# Mutating a minibinder against Galdieria Replication factor A protein 3

The target was Replication factor A protein 3 from Galdieria.

Target sequence: MTTVSALPTEKAPFVNGSTIRQYVGKKVFIAGKVISLREGTLLVQTSDQQQLQIFGSRCTVGEGVPILCLVFVSPNGTATEIQTFPAGNNFDLNLYEEVSKFCNGPFASLF

Starting binder: SEEEELEEAVEEEVEDYENSGEEYEEYKELKDLMVVNGKALLKMFRKLKKKGKMTPEIKKMMMLMMKLIIQVLRAQ

Folding the sequences together gives this model.
Amino acid sequence: MTTVSALPTEKAPFVNGSTIRQYVGKKVFIAGKVISLREGTLLVQTSDQQQLQIFGSRCTVGEGVPILCLVFVSPNGTATEIQTFPAGNNFDLNLYEEVSKFCNGPFASLF
Amino acid sequence: SEEEELEEAVEEEVEDYENSGEEYEEYKELKDLMVVNGKALLKMFRKLKKKGKMTPEIKKMMMLMMKLIIQVLRAQ
């Protein structure tokens, strides 16, 4: 058994611009729309209407496109891209924001 | 019912992902974690139903999480 399709052992929370800083040292999901990409730095308008810089991005989608990012939260509170998924124009960012609030609100312990 | 359909859809997408192998999967790390989230959600959803602790608010929000997970796992 040399090739193992092992899933990660820990969940990645769904976060927004307001809550991402709580997750230093964790991998998290964050969704938004692309504002710009300059020299590997992706600027995103998050689901809660904040601006977030994501560093080390290999994203190729254009401005205004909905995306879902898996990021690592660095000790200084910045986000580093692991993967950016082009979620498509049918991706519901309002739905994502409601999920994010639920996951980080009074019911967070259920997850 | 809609919640039964969503529960079955999440189960199906998770199983399909796990059965597909990893040889040719774009966005593998992202989708692996989405599947982990999906499995955790299914486990908690079923636990709350069995214990009778599923309030309408919790059910609504868990159904939204199911829709999100399905959108990601079904996307090309």
């Amino acid at each position: 058994m040399t090739t193992v399709s092992a899933l990660p052992t820990e969940k990645a929370p769904f976060v927004n611009g307001s809550t991402i800083r709580q997750y230093v040292g964790k991998k998290v999901f964050i969704a938004g729309k692309v504002i710009s990409l300059r020299e590997g730095t992706l600027l995103v308008q998050t689901s809660d209407q904040q601006q977030l810089q994501i560093f080390g991005s290999r994203c190729t989608v254009g401005e205004g496109v909905p995306i879902l990012c898996l990021v690592f939260v660095s000790p200084n509170g910045t986000a580093t891209e692991i993967q950016t998924f082009p979620a498509g124009n049918n991706f519901d960012l309002n739905l994502y924001e409601e999920v994010s609030k639920f996951c980080n609100g009074p019911f967070a312990s259920l997850f | 019912s809609e919640e039964e359909e969503l529960e079955e859809a999440v189960e199906e997408e998770v199983e399909d992902y796990e059965n597909s192998g990893e040889e040719y999967e774009e966005y593998k790390e992202l989708k692996d974690l989405m599947v982990v989230n999906g499995k955790a959600l299914l486990k908690m959803f079923r636990k709350l139903k069995k214990k009778g602790k599923m309030t309408p608010e919790i059910k609504k929000m868990m159904m939204l999480m199911m829709k999100l997970i399905i959108q990601v796992l079904r996307a090309q």

All structures and binding outcomes described here were computed, and none was measured.

## Leu30 to Met, Ala40 to Pro

In the binder's second helix, Leu30 lay against the target's Phe29, Leu70, Gln83 and Phe85, and Ala40 against its Lys11. The computed result was much weaker binding. No reliable pose emerged, perhaps because proline disrupted the helix, although neither mutation was tested alone. The starting sequence remained the working design.

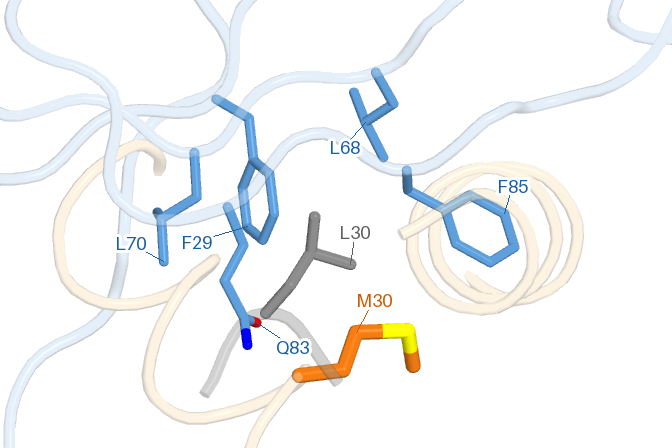
Leu30 to Met, overlaid on the earlier pose near target Phe29, Leu70 and Phe85, with the old side chain gray, the new orange and target residues blue. Dashes in these pictures mark polar contacts in a single prediction; the discussion ignores those that don't recur across predictions.

## Val36 to Thr, Met44 to Ala, Leu64 to Ala

Val36 touched the target's Pro8 and Lys11, Met44 its Leu110, and Leu64, in the third helix, its Leu95. Together the mutations made predicted binding stronger, and this mutant became the working design.

Thr36 kept valine's contacts and added a hydrogen bond to the target's Pro8 backbone. Both alanines only grazed the target, while binder Leu48 picked up Leu110. The new bond or the repacking may have helped.

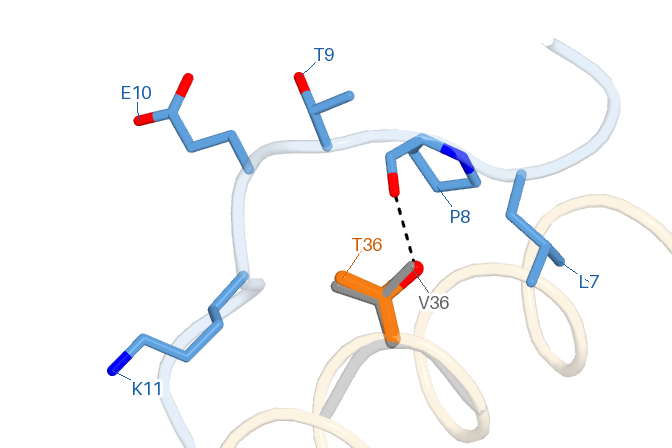
Val36 to Thr beside target Pro8 and Lys11.

## Tyr27 to Met, Met62 to Asn

The loop residue Tyr27 rested on the target's Thr84, Phe85 and Pro86, and Met62 on its Phe102. The pair was predicted to be strongly unfavorable and was dropped. Met27 missed Pro86, and Asn62 found no lasting partner. Losing a broad ring, placing a polar amide beside an aromatic surface, or both could explain this.

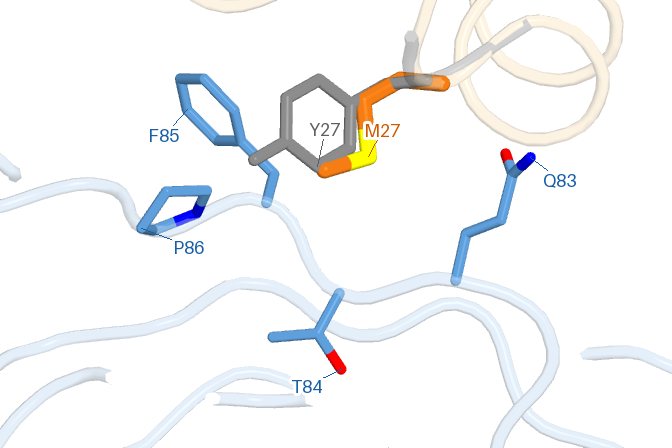
Tyr27 to Met beside target Thr84, Phe85 and Pro86.

## Thr36 to Phe, Glu57 to Phe, Met62 to Trp

Thr36 was hydrogen-bonded to the target's Pro8, Glu57 touched its Phe107, and Met62 its Phe102. Here the mutations lowered predicted binding and were discarded.

Phe36 spread along target residues Pro8 to Lys11 without the hydrogen bond, Phe57 added Phe102, and Trp62 shifted to Phe111. Contacts with the target's Leu7 and Phe14 were lost elsewhere, suggesting that the added bulk disturbed the fit.

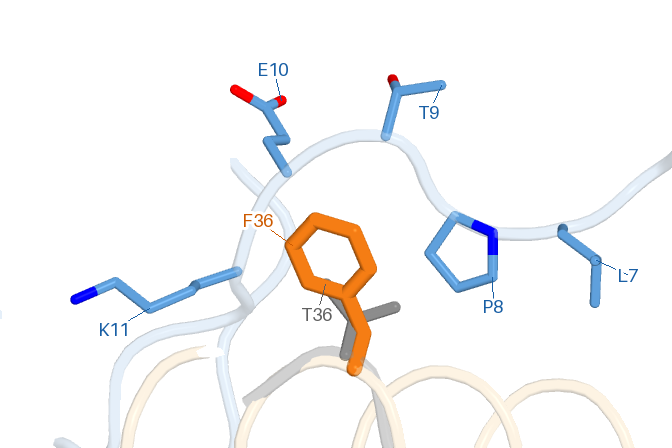
Thr36 to Phe beside target Pro8, Thr9, Glu10 and Lys11.

## Lys28 to Thr, Met34 to Val

Lys28 only brushed the target's Gln83, whereas Met34 reached its Phe14 and Phe29. This mutant lost predicted affinity and was set aside. Thr28 remained marginal, and Val34 held only Phe29. Valine was probably too short to bridge both rings, though its effect was not isolated.

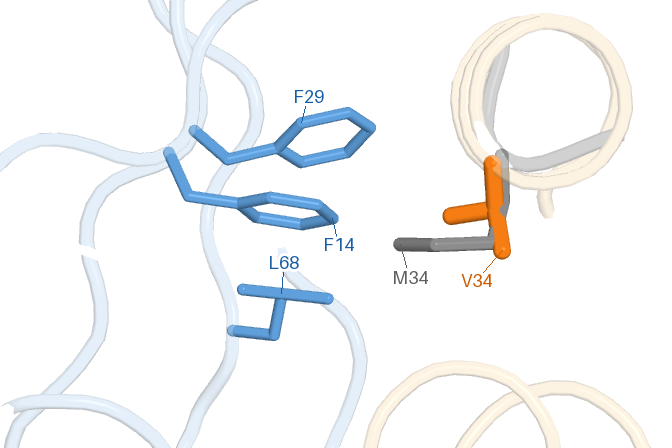
Met34 to Val near target Phe14 and Phe29.

## Glu29 to Leu, Met65 to Ile, Ala75 to Ser

Glu29 formed a salt bridge with the target's Lys27, Met65 lay among its Phe14, Val99, Phe102 and Phe111, and Ala75 touched its Phe85. With these mutations introduced, modelled binding held about steady, so the working design stood.

Leu29 gave up the salt bridge but retained a backbone bond to target Gln83. Ile65 lost Phe14, and Ser75 kept Phe85. Neither lost contact appeared essential.

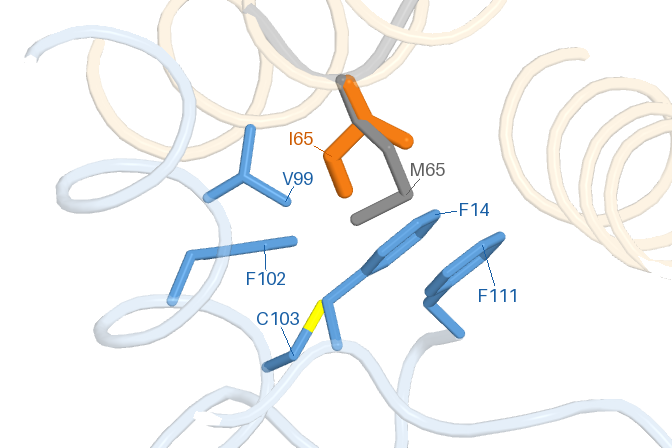
Met65 to Ile among target Phe14, Val99, Phe102 and Phe111.

## Glu26 to Pro, Met61 to Gly

Glu26, in the loop before the second helix, scarcely met the target's Gln83, while Met61 leaned on its Phe102. Tighter binding was computed, and both mutations entered the working design.

Pro26 made a backbone hydrogen bond to Gln83. Gly61 hardly touched Phe102, but binder Met62 and Ala64 gained the target's Leu110 and Glu98, respectively. Proline may have stiffened the loop, or glycine may have let the third helix settle closer.

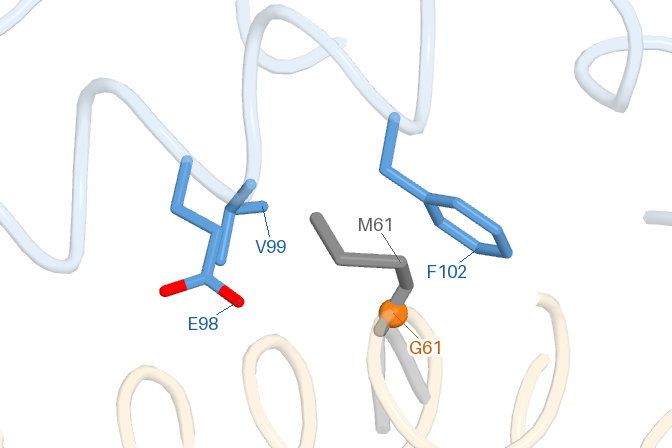
Met61 to Gly near target Glu98, Val99 and Phe102.

## Lys31 to Arg, Leu33 to Gln, Val72 to Ile

Lys31 grazed the target's Phe85, Leu33 sat among its Pro8, Ala12, Phe29 and Leu70, and Val72 touched its Leu68 and Phe85. The mutations made little difference to predicted binding and were not kept.

Arg31 stayed peripheral, and Ile72 added target Phe91. Gln33 preserved leucine's packing and hydrogen-bonded to the target's Lys27 and Glu10 backbone. Binder Glu29 lost its salt bridge, so one polar interaction may simply have replaced another.

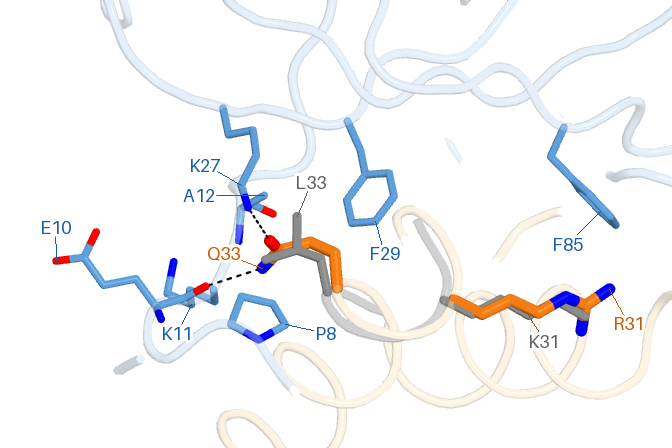
Leu33 to Gln and Lys31 to Arg near target Glu10, Lys27, Phe29 and Phe85.

## Ala9 to Gly, Leu33 to Gln, Thr36 to Val

Ala9, in the first helix, had no stable target contact, while Leu33 and Thr36 both met the target's Pro8. The set had no clear predicted effect and was not adopted. Gly9 stayed off the interface, and Gln33 formed the same two hydrogen bonds, possibly offsetting the one to Pro8 that Val36 could not make.

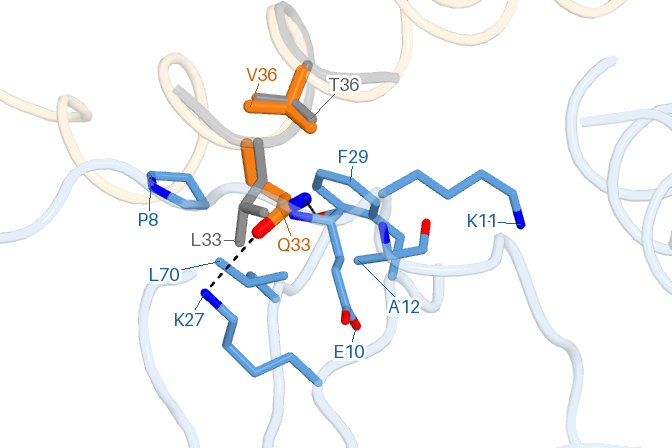
Leu33 to Gln and Thr36 to Val near target Pro8, Glu10 and Lys27.

## Leu33 to Gln, Thr36 to Val, Met65 to Leu

Besides the two residues on the target's Pro8, this mutant replaced Met65, which touched its Phe14, Val99, Phe102, Cys103 and Phe111. Here predicted binding stayed level, leaving the working design unchanged. Gln33 and Val36 behaved as before. Leu65 lost Phe102 and Cys103, suggesting that this hydrophobic pocket tolerated a less complete fit.

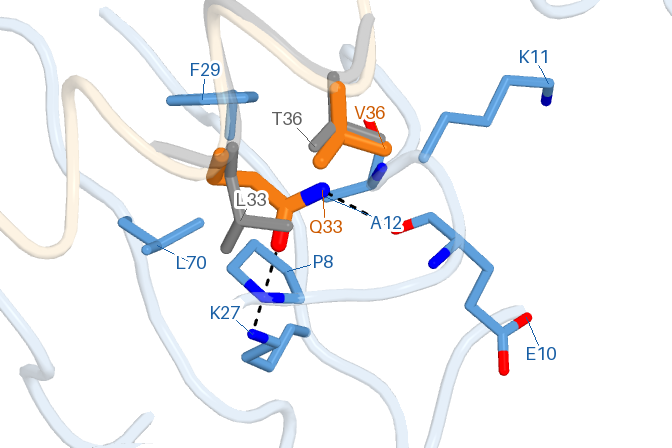
Leu33 to Gln and Thr36 to Val beside target Pro8, Ala12 and Phe29.

## Glu4 to Asp, Leu30 to Val, Lys31 to Arg

Glu4 had no lasting target contact, Leu30 touched the target's Phe29, Leu70, Gln83 and Phe85, and Lys31 skimmed its Phe85. The mutant roughly kept its predicted affinity and was not pursued. Asp4 and Arg31 added nothing. Val30 lost Leu70 but retained the other partners and the backbone bond to Gln83, which apparently sufficed.

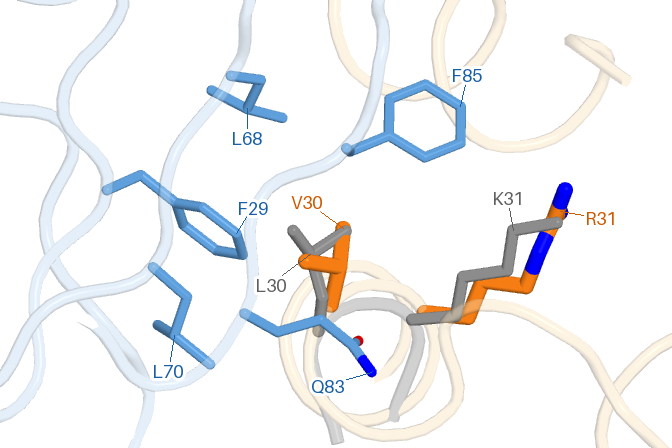
Leu30 to Val and Lys31 to Arg near target Phe29, Leu70 and Phe85.

## Glu18 to Ile, Leu30 to Phe, Ala75 to Ile

Glu18 touched the target's Leu7, while Leu30 and Ala75 shared its Phe85. With these replacements, the model showed similar binding, and the working design was retained. Ile18 kept Leu7, Phe30 exchanged target Leu70 for Leu68, and Ile75 added Ala87. These sites seemed to accept larger hydrophobic groups without rewarding them.

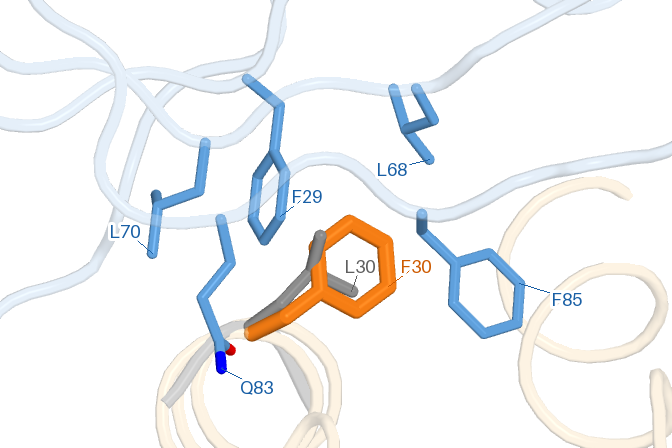
Leu30 to Phe among target Phe29, Leu68 and Phe85.

## Leu30 to Val, Ile58 to Val, Lys67 to Phe

Leu30 lay on the target's strands, Ile58 on its Phe107 and Leu110, and Lys67 on its Leu95. Computed binding was essentially unaltered, and the mutant was left behind. Val30 again lost target Leu70, while Val58 and Phe67 kept their predecessors' partners, which probably explains the similar result.

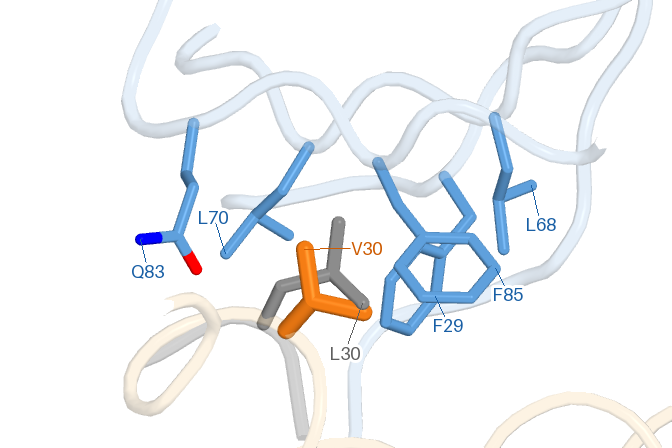
Leu30 to Val near target Phe29, Leu70 and Gln83.

## Glu18 to Asp, Leu30 to Val, Lys60 to Ile

Glu18 met the target's Leu7, Leu30 reached its Leu70, and Lys60 lightly touched its Glu98. The mutations left predicted binding much the same and were not retained. Asp18 nearly lost Leu7, Val30 fell short of Leu70, and Ile60 had no steady partner, so these contacts probably contributed little.

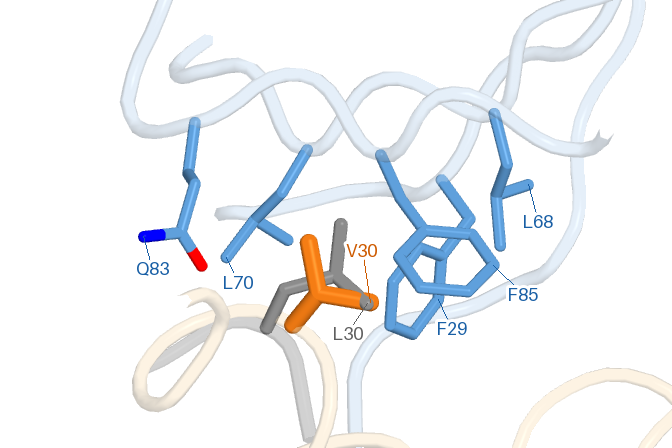
Leu30 to Val beside target Leu70, Gln83 and Phe85.

## Tyr27 to Gln, Gly61 to Ile, Val72 to Phe

Tyr27 covered the target's Thr84, Phe85 and Pro86, Gly61 just met its Phe102, and Val72 touched its Leu68 and Phe85. The combination was highly unfavorable in the prediction and was rejected.

Gln27 hydrogen-bonded to the Thr84 backbone but lost Pro86. Ile61 pressed on Phe102, Phe72 lost target Leu68, and binder Glu29 lost its backbone bond to Gln83. Both mutants lacking Tyr27 fared very poorly, which implicates its ring, although crowding at 61 or 72 may have contributed.

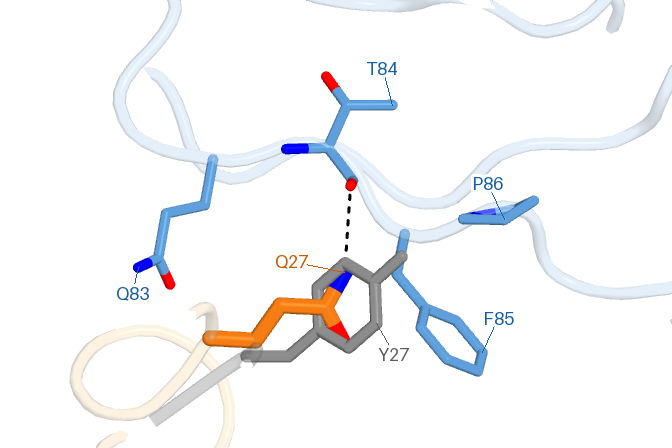
Tyr27 to Gln beside target Gln83, Thr84, Phe85 and Pro86.

## Leu30 to Val, Phe45 to Tyr

Leu30 sat between the target's Phe29, Leu70 and Phe85, while Phe45 made no persistent target contact. Here predicted binding remained about steady, and the working design stayed. Tyr45 likewise found no partner, and Val30 once more lost Leu70, which again seemed dispensable.

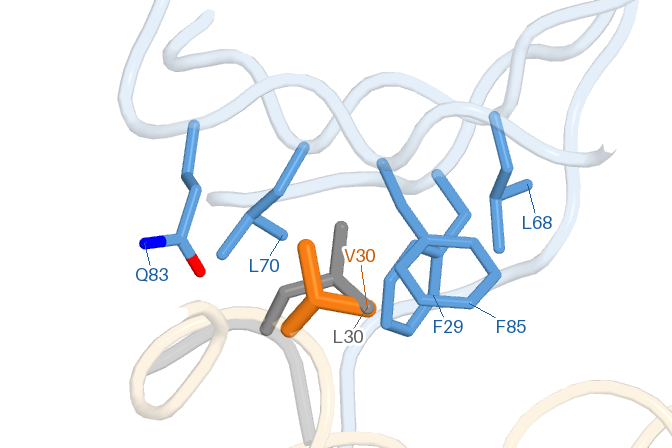
Leu30 to Val among target Phe29, Leu70 and Phe85.

## What the predictions favor

The best design carried Glu26 to Pro, Val36 to Thr, Met44 to Ala, Met61 to Gly and Leu64 to Ala. It was predicted to bind better than the starting sequence, with a confidently modelled interface.

Final binder: SEEEELEEAVEEEVEDYENSGEEYEPYKELKDLMVTNGKALLKAFRKLKKKGKMTPEIKKGMMAMMKLIIQVLRAQ

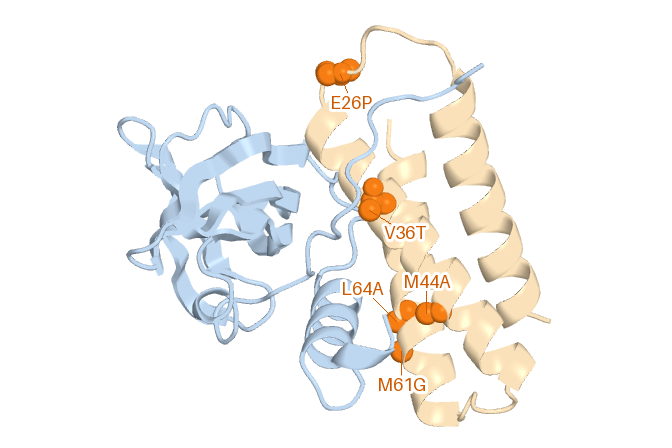
The final complex, with the target pale blue, the binder pale orange and the mutated side chains as orange spheres.

The predictions favor a mostly hydrophobic interface edged by hydrogen bonds to the target's backbone. Against the target's strands, they favor an aromatic ring at binder position 27, a hydrophobic side chain of fairly free size at 30, and backbone bonds from Pro26, Glu29 and Leu30 to target Gln83. Near the target's N-terminal loop, they favor leucine or glutamine at 33, a long side chain at 34 spanning target Phe14 and Phe29, and a compact residue such as threonine at 36.

Against the target's helices, they favor flexible or branched hydrophobic residues at binder positions 58, 62, 65 and 68, with small ones at 44, 61 and 64. The salt bridge to target Lys27 appears optional.

They argue against proline within the second helix, replacing Tyr27, shortening Met34, a polar residue at 62, and added bulk at 36, 61 or 62. Because mutations always came in groups, each of these preferences remains an inference.